# Mutating a nanobody against an archaeal cupin domain

A protein surface that mixes polar loops with nonpolar side chains poses a problem of chemical accounting. Burying hydrocarbon is favorable, but each polar group stripped of water needs a new partner. The site considered here is such a surface, on a cupin type-2 domain-containing protein from unclassified Candidatus Bathyarchaeota, and the binder is a 118-residue nanobody (VHH). All structures and binding effects described here are predicted by computation, not measured.

Target sequence: MVSQDRESVFRRTDNKANATTDTTKIDFFEIHPNFKVRVVGNGSNMTMIYLIAQPGATLPEHKHPHEHLGYCLKGEGTFRIGDETYAIRKDHSFTIPPNIPHSLKITSKEEYVAIEVFSPSRPDLLRKTFKPEETK

Starting nanobody: QVQLVETGGGLVQPGGSLKLSCAASGSISNINLWGWYRQAPGKQRELVATMSNAGLIESEDSVKGRFTISRDNAKNTVYLQMNSLKPEDTAVYYCNAIELFNGARAYWGQGTQVTVSS

Predicted starting complex, target first:
């Protein structure tokens, strides 16, 4: 049966509890030199990534329409969020409202590791994690 | 193990329409992203359109307003309605599905040829 061609009909109809997954099988891609990520969760409304950045690396100022939360697992950095500057280190979290410019500089001697969540979901990141343009 | 099968390609005149289908064989219970890509001779494969499990759609600017991605969850099938076709749309069109859970896999179809010729 061909359903009607409306976006509302594309919602998942049998979205039961999701199983866990071993994310170590998911490849990283570089979003910027010395910043690599992989998508480790993708629900209907949110995307979760695992981010690793090298000491001294800087993710330049950028913005996106997504609300952006994160939690630092390892390392230290300096966030600029809007006009304010914040230190972030292990067990710190951050919240970046939609469309607020932000940047991150890694200030620790060890790798910076964080979990980050976006809402709404980020299919662009999911696509890049699996590198669909490289199959041929 | 899942296979994707594209159908609906063919030869069409400029201004014409085609509807591509991509049916998944086997169970794909947690597809996170459906996508259509295309590759013209001598060019890199490029994104045409994607649809997330939340219904969020990303489309290449050159096809916006002309191509519509849709899906039928009961049939585990995704579609690409292509209207106002131009010679520049000539390519092999590939279906893609990304399943984050259950092994974190990407699946590709074999491709279907679309030729737009006056």
């Amino acid at each position: 049966m061909v359903s009607q061609d409306r976006e509302s009909v594309f919602r998942r109809t049998d979205n039961k509890a999701n199983a866990t997954t071993d994310t170590t099988k998911i490849d990283f891609f570089e979003i910027h030199p010395n910043f690599k990520v992989r998508v480790v969760g993708n629900g209907s409304n949110m995307t979760m990534i695992y981010l690793i950045a090298q000491p001294g690396a800087t993710l330049p100022e950028h913005k996106h329409p997504h609300e952006h939360l994160g939690y630092c697992l390892k390392g230290e950095g300096t966030f600029r969020i809007g006009d304010e500057t914040y230190a972030i280190r292990k067990d710190h979290s951050f919240t970046i409202p939609p469309n607020i410019p932000h940047s991150l500089k890694i200030t620790s001697k060890e790798e910076y590791v964080a979990i980050e969540v976006f809402s709404p979901s980020r299919p662009d990141l999911l696509r890049k994690t699996f590198k669909p343009e490289e199959t041929k | 193990q899942v296979q994707l099968v594209e159908t609906g390609g063919g030869l069409v005149q400029p201004g014409g329409s085609l509807k591509l289908s991509c049916a998944a064989s086997g169970s794909i219970s947690n597809i996170n992203l459906w996508g259509w890509y295309r590759q013209a001779p001598g060019k890199q494969r490029e994104l045409v359109a994607t649809m997330s499990n939340a219904g969020l759609i990303e489309s290449e600017d050159s096809v916006k307003g002309r191509f519509t991605i849709s899906r039928d969850n009961a049939k585990n099938t995704v579609y690409l309605q292509m209207n106002s076709l131009k010679p520049e749309d000539t390519a092999v069109y590939y279906c893609n599905a990304i399943e984050l859970f259950n092994g974190a896999r990407a699946y590709w179809g074999q491709g279907t040829q679309v030729t737009v010729s006056s």

Residues are numbered sequentially along each chain, not by an antibody convention. Mutations are always in the nanobody, whose three variable loops are CDR1, CDR2 and CDR3. Each round is compared with the reference, the best design so far. The first reference is the starting nanobody, which cannot be placed reliably on the target.

## Round 1: F101L

F101L, in CDR3, is predicted to improve binding. A defined complex now emerges, with L101 resting against target loop residues N18 and A19. Leucine remains nonpolar but may fit this loop more easily than a rigid aromatic ring. The mutation is carried forward.

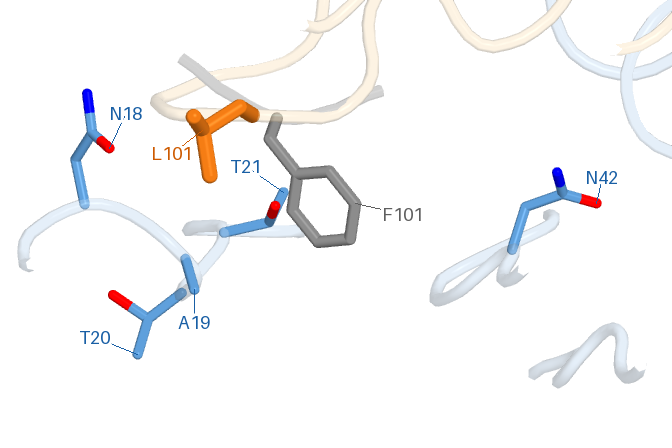
F101L beside target N18, A19, T20, T21 and N42, with the old side chain in gray, the new one in orange and target residues in blue. Throughout, dashed lines are the polar contacts of just the one model drawn; the text follows the consensus of the predictions, so the two can differ.

## Round 2: S29M/A54G/L56K/A104L

S29M/A54G/L56K/A104L ranks far lower, and the binding mode becomes uncertain. In the reference, S29 of CDR1 grazes target K16, while in CDR2, A54 meets target S44 and L56 meets target S121 and P123. A104 of CDR3 lies against target I26 and F130. Charge at position 56 or bulk at 104 could disturb these contacts, but the four effects cannot be separated.

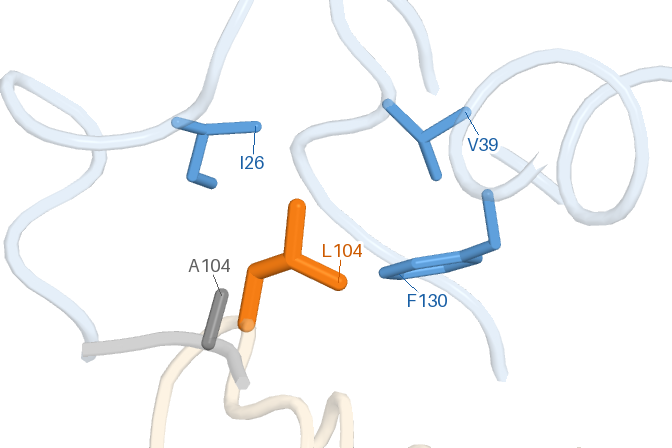
A104L with target I26, V39 and F130.

## Round 3: A106R

A106R, in CDR3, brings a large predicted loss. The alanine methyl group sits against target F130, and with arginine no dependable complex is found. A long, charged side chain may be hard to accommodate in this reference, which stays unchanged.

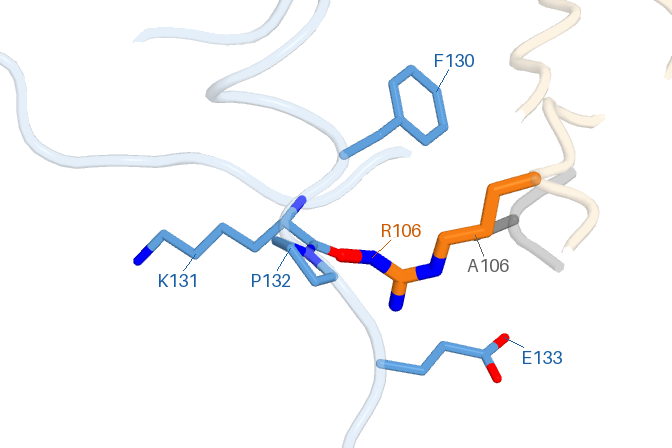
A106R with target F130, K131, P132 and E133.

## Round 4: L101M/N102L

The CDR3 pair L101M/N102L is expected to reduce affinity sharply. L101 covers target N18 and A19, and N102 brushes target N18, T20 and T21, but the mutant has no clear placement. Methionine is more flexible than leucine, and replacing asparagine brings hydrocarbon near a polar loop. Either could be costly.

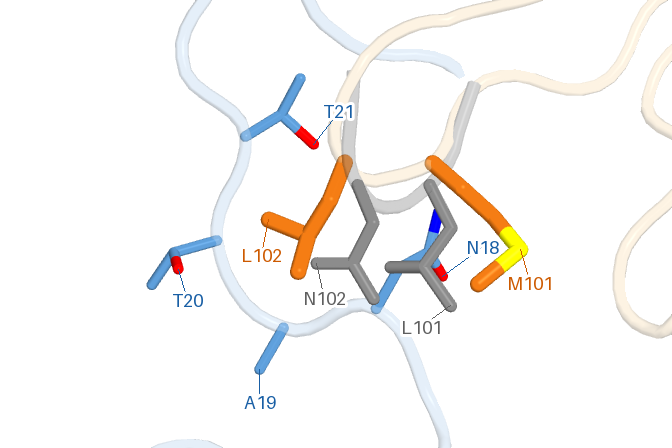
L101M/N102L with target N18, A19, T20 and T21.

## Round 5: I98L/L101P

I98L/L101P, also in CDR3, ranks much lower and leaves the complex undefined. The reference sets I98 against nonpolar target L126 and F130, and L101 against target N18 and A19. Leucine moves the branch point of isoleucine, while proline restricts the backbone, so both packing and loop shape may suffer.

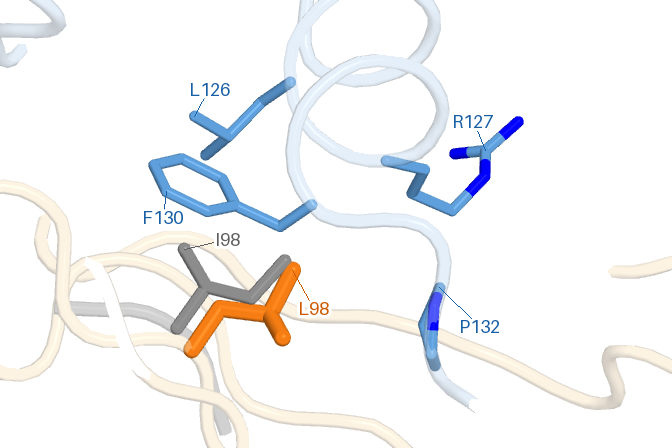
I98L with target L126, R127, F130 and P132.

## Round 6: L100I

L100I is predicted to impair binding severely. From CDR3, L100 reaches target G41, N42, L126 and F130, whereas the isoleucine variant finds no reliable orientation. The two residues are equal in size, so the position of the branch probably matters in this setting.

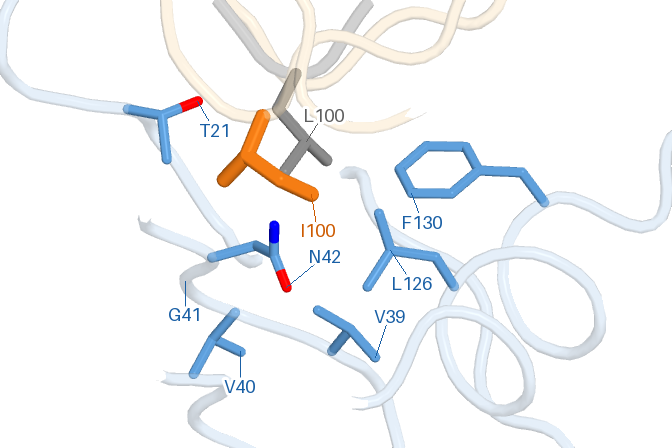
L100I with target T21, V39, V40, G41, N42, L126 and F130.

## Round 7: L101P

L101P alone gives a predicted loss. The CDR3 contact with target N18 and A19 gives way to an uncertain complex, perhaps because proline shortens the side chain and constrains the loop. The drop is milder than in round 5, suggesting that I98L added a cost there.

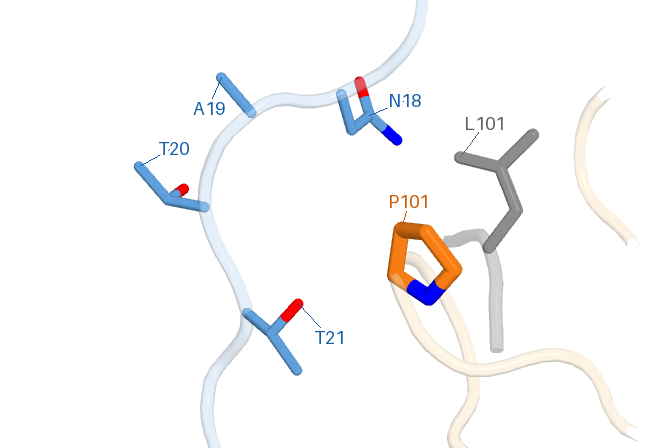
L101P with target N18, A19, T20 and T21.

## Round 8: T50S/A104E

T50S/A104E is predicted to diminish binding greatly, and the nanobody cannot be positioned with confidence. In the reference, T50 of CDR2 only skims target R127, while A104 of CDR3 meets target I26 and F130. A carboxylate beside those nonpolar residues is a plausible liability, although it is not tested alone.

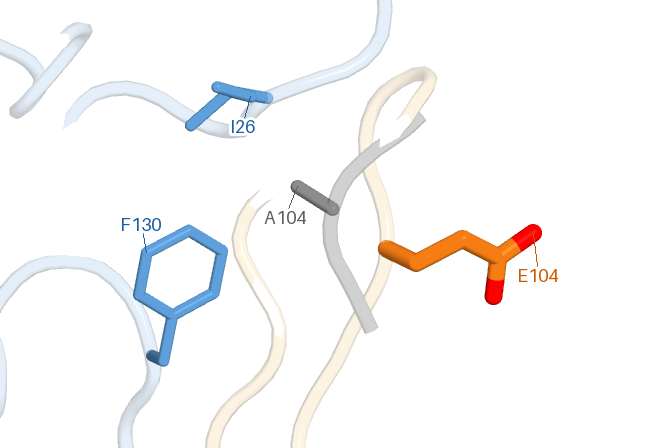
A104E with target I26 and F130.

## Round 9: A54N

With A54N, in CDR2, the design ranks far lower. Alanine lies against target S44, and asparagine yields no well-defined complex. An amide could in principle hydrogen-bond to serine, but there may be too little room for it.

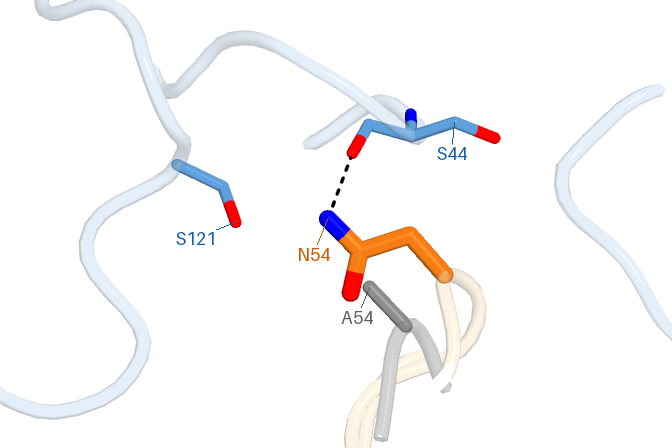
A54N with target S44 and S121.

## Round 10: S29F/A54G/L56I/A106R

S29F/A54G/L56I/A106R is expected to enhance affinity and becomes the reference. The nanobody shifts on the target. In CDR3, R106 replaces alanine's packing against target F130 with hydrogen bonds to the backbone of target F130 and K131, and it lies against target P132. Arginine suits such a spot because it donates hydrogen bonds at the end of a hydrocarbon stem.

In CDR2, I56 keeps target P123 but gives up S121, and G54 only grazes target S44. In CDR1, the faint contact of S29 with target K16 disappears, and F29 has no lasting partner. Elsewhere, nanobody L100 gains target V40, while nanobody E58 approaches the like-charged target D124. Since A106R alone ranked far lower, the other mutations seem to change its setting, but no single one can be credited.

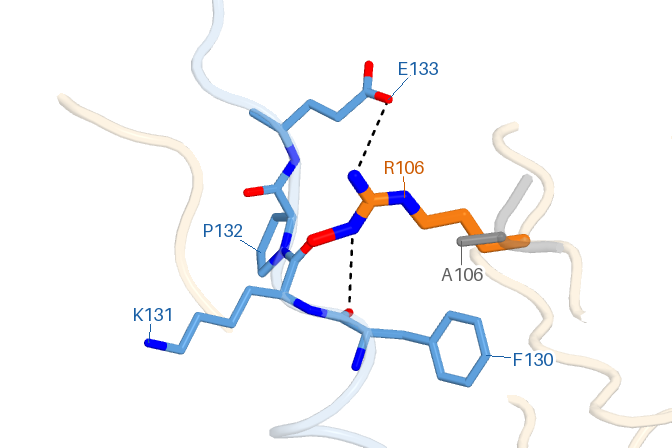
A106R with target F130, K131, P132 and E133.

## Round 11: N32D

N32D, in CDR1, produces a predicted gain and is kept. Asparagine hydrogen-bonds to the backbone of target N42 and lies against target N42 and L126. Aspartate instead hydrogen-bonds to the N42 side chain, without that packing. A charged acceptor may pair more strongly with the target amide.

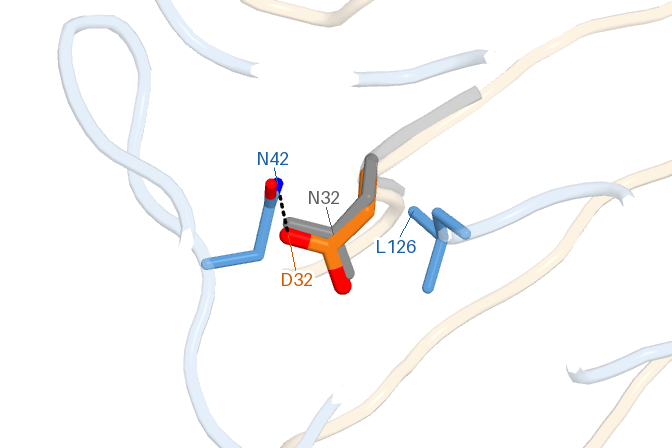
N32D with target N42 and L126.

## Round 12: N102S

N102S ranks lower. The shorter CDR3 side chain loses a light touch on target N18, and nanobody R106 no longer lies against target P132. This more distant change suggests that N102 helps to shape the loop.

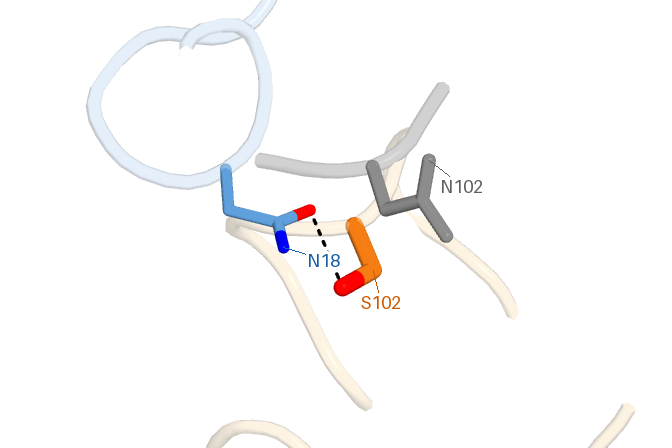
N102S with target N18.

## Round 13: L100I/N102S

A large predicted loss follows L100I/N102S in CDR3. Compared with L100, I100 keeps target F130 and gains L126, but loses target G41 and N42 and a backbone hydrogen bond to target T21. S102 turns a faint contact with target N18 into a hydrogen bond, and nanobody L33 gains target L126. The result is worse than N102S alone, so isoleucine appears to add a penalty here, possibly through the lost bond to T21.

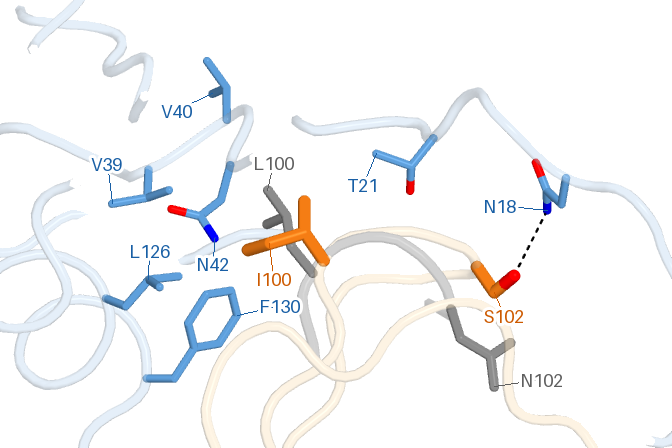
L100I/N102S with target N18, T21, V39, V40, N42, L126 and F130.

## Round 14: E99I/L100I

E99I/L100I, in CDR3, is predicted to boost binding and becomes the reference. This time I100 retains the backbone hydrogen bond to target T21 and the packing against target G41 and F130, losing only N42. Nanobody F29 gains target A19 and nanobody N53 gains target G43, while nanobody L47 and A104 leave target R127 and F130, respectively.

Neither glutamate nor isoleucine at position 99 holds a steady target contact, so direct contacts do not explain its role. It may adjust the loop so that I100 fits, although E99I is never tested alone.

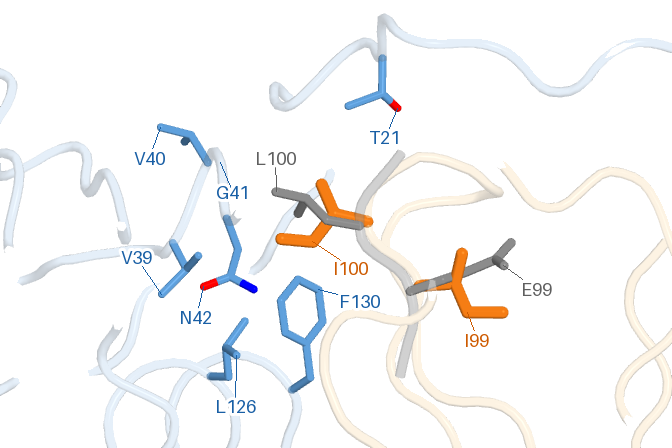
E99I/L100I with target T21, V39, V40, G41, N42, L126 and F130.

## Round 15: S27V/T50A

S27V/T50A ranks much lower. In CDR1, valine cannot make the hydrogen bond that S27 forms to the backbone of target N15. In CDR2, alanine loses the slight contact of T50 with target R127. Nanobody F29 and D32 also stop packing against target A19 and L126. Nanobody L47, E58 and A104 gain target R127, P123 and F130, respectively, but this apparently does not make up for a looser CDR1.

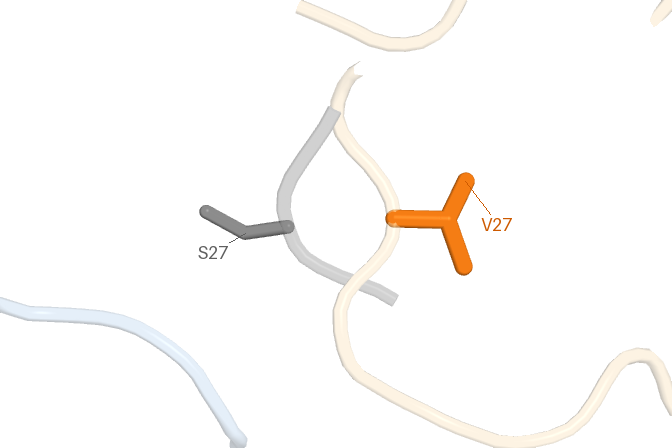
S27V, with the old binder laid onto the new pose and no target residue near enough to be drawn.

## Round 16: D32N/N53S

D32N/N53S is expected to reduce affinity substantially. In CDR1, the hydrogen bond from position 32 moves from the side chain of target N42 back to its backbone, and packing against target L126 is lost. In CDR2, S53 trades the packing of N53 against target G43 and S44 for a hydrogen bond to the G43 backbone. Nanobody A104 regains target F130. The loss agrees with the preference for aspartate in round 11, though N53S may contribute.

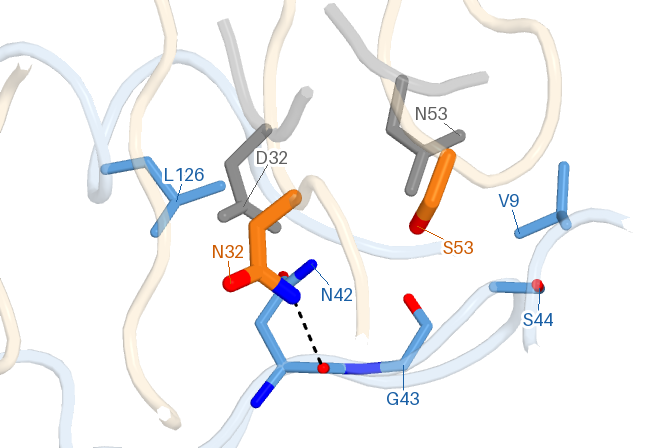
D32N/N53S with target V9, N42, G43, S44 and L126.

## Round 17: L33V/T50D/L101P/R106Y

L33V/T50D/L101P/R106Y is predicted to impair binding heavily, leaving no trustworthy placement. In the reference, L33 of CDR1 lies against target R127, which T50 of CDR2 grazes. In CDR3, L101 covers target A19, T20 and T21, and R106 bonds to the backbone of target F130 and rests on target P132. Proline was already unfavorable at 101 and tyrosine lacks arginine's array of donors, but the blame cannot be apportioned.

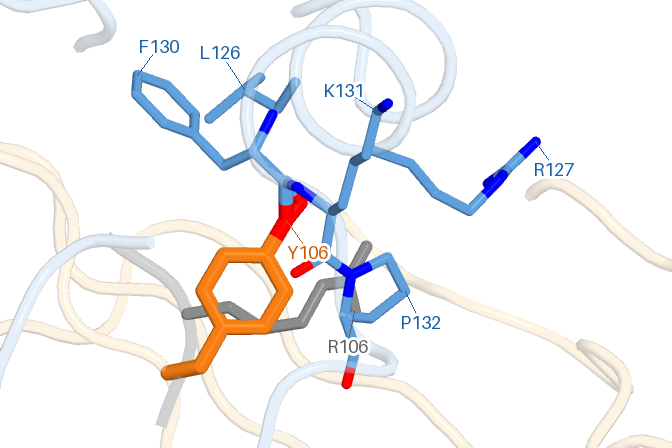
R106Y with target L126, R127, F130, K131 and P132.

## Round 18: S27Y/D32N

The CDR1 pair S27Y/D32N gives a large predicted loss. The nanobody shifts, and Y27 merely brushes target R12 and D14 in place of serine's bond to the target N15 backbone. N32 bonds to the backbone of target N42 and loses aspartate's packing against target N42 and L126. Nanobody L33 gains target P123 and nanobody N53 forms hydrogen bonds to target N42. However, nanobody F29, Y37 and N53 lose target A19, P132 and S44, respectively. Tyrosine may be too bulky to replace serine, and the return to asparagine probably adds to the cost.

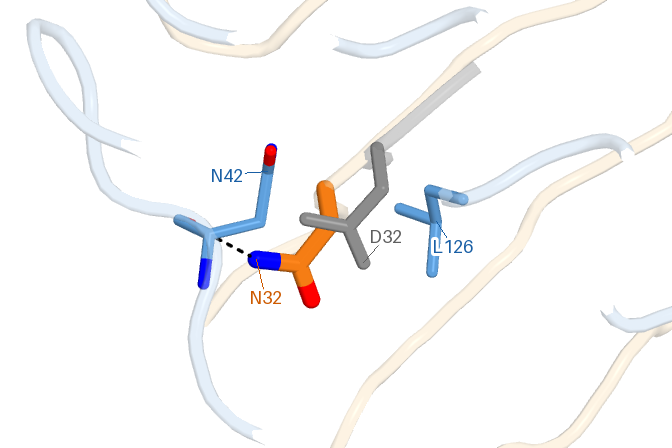
D32N with target N42 and L126.

## The combined mutations: S29F/N32D/A54G/L56I/E99I/L100I/F101L/A106R

The best design is that of round 14, which also carries the mutations of rounds 1, 10 and 11. It ranks far higher than the starting nanobody, and its interface is predicted with confidence.

Final nanobody: QVQLVETGGGLVQPGGSLKLSCAASGSIFNIDLWGWYRQAPGKQRELVATMSNGGIIESEDSVKGRFTISRDNAKNTVYLQMNSLKPEDTAVYYCNAIIILNGARRYWGQGTQVTVSS

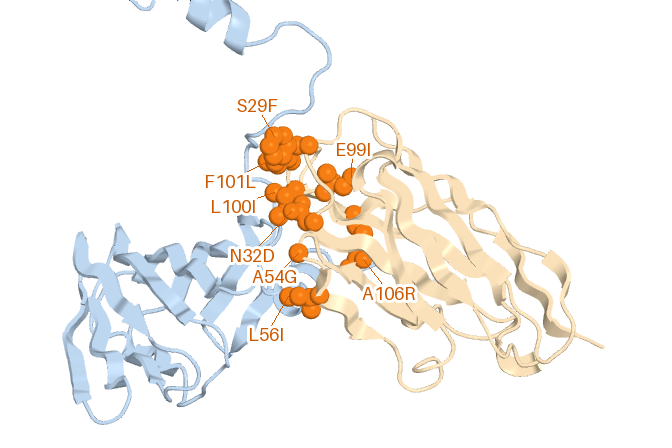
The final complex, with the target in pale blue, the nanobody in pale orange and side chains that differ from the start as orange spheres.

## What this target asks of a binder

The predictions favor a nonpolar center supplied by CDR3. Nanobody I98 covers target L126 and F130, I100 meets target G41 and F130, and the small A104 lies against target I26. At 101, leucine is preferred to phenylalanine or proline against the target loop around A19. Isoleucine at 100 is favored only alongside I99.

Around this center, the predictions favor well-placed polar groups. Nanobody S27 bonds to the backbone of target N15, D32 to the side chain of target N42, and R106 to the backbone of target F130, while E58 forms a salt bridge with target R127. Nanobody F29, L33, N53 and I56 add packing against target A19, R127, S44 and P123, respectively. The framework extends the interface through Y37 and W108 on target P132, and Q39, Q44 and R45 at target T135, although these positions are never varied.

The clearest substitutions to avoid are proline at nanobody position 101, asparagine at 54, serine at 102 and a return to asparagine at 32. Bulk or charge at 104 and loss of the serine at 27 are also disfavored, on the weaker evidence of combined mutations. Finally, A106R and L100I each rank far lower alone yet belong to the best design, so a side chain has to be judged together with the rest of the binder.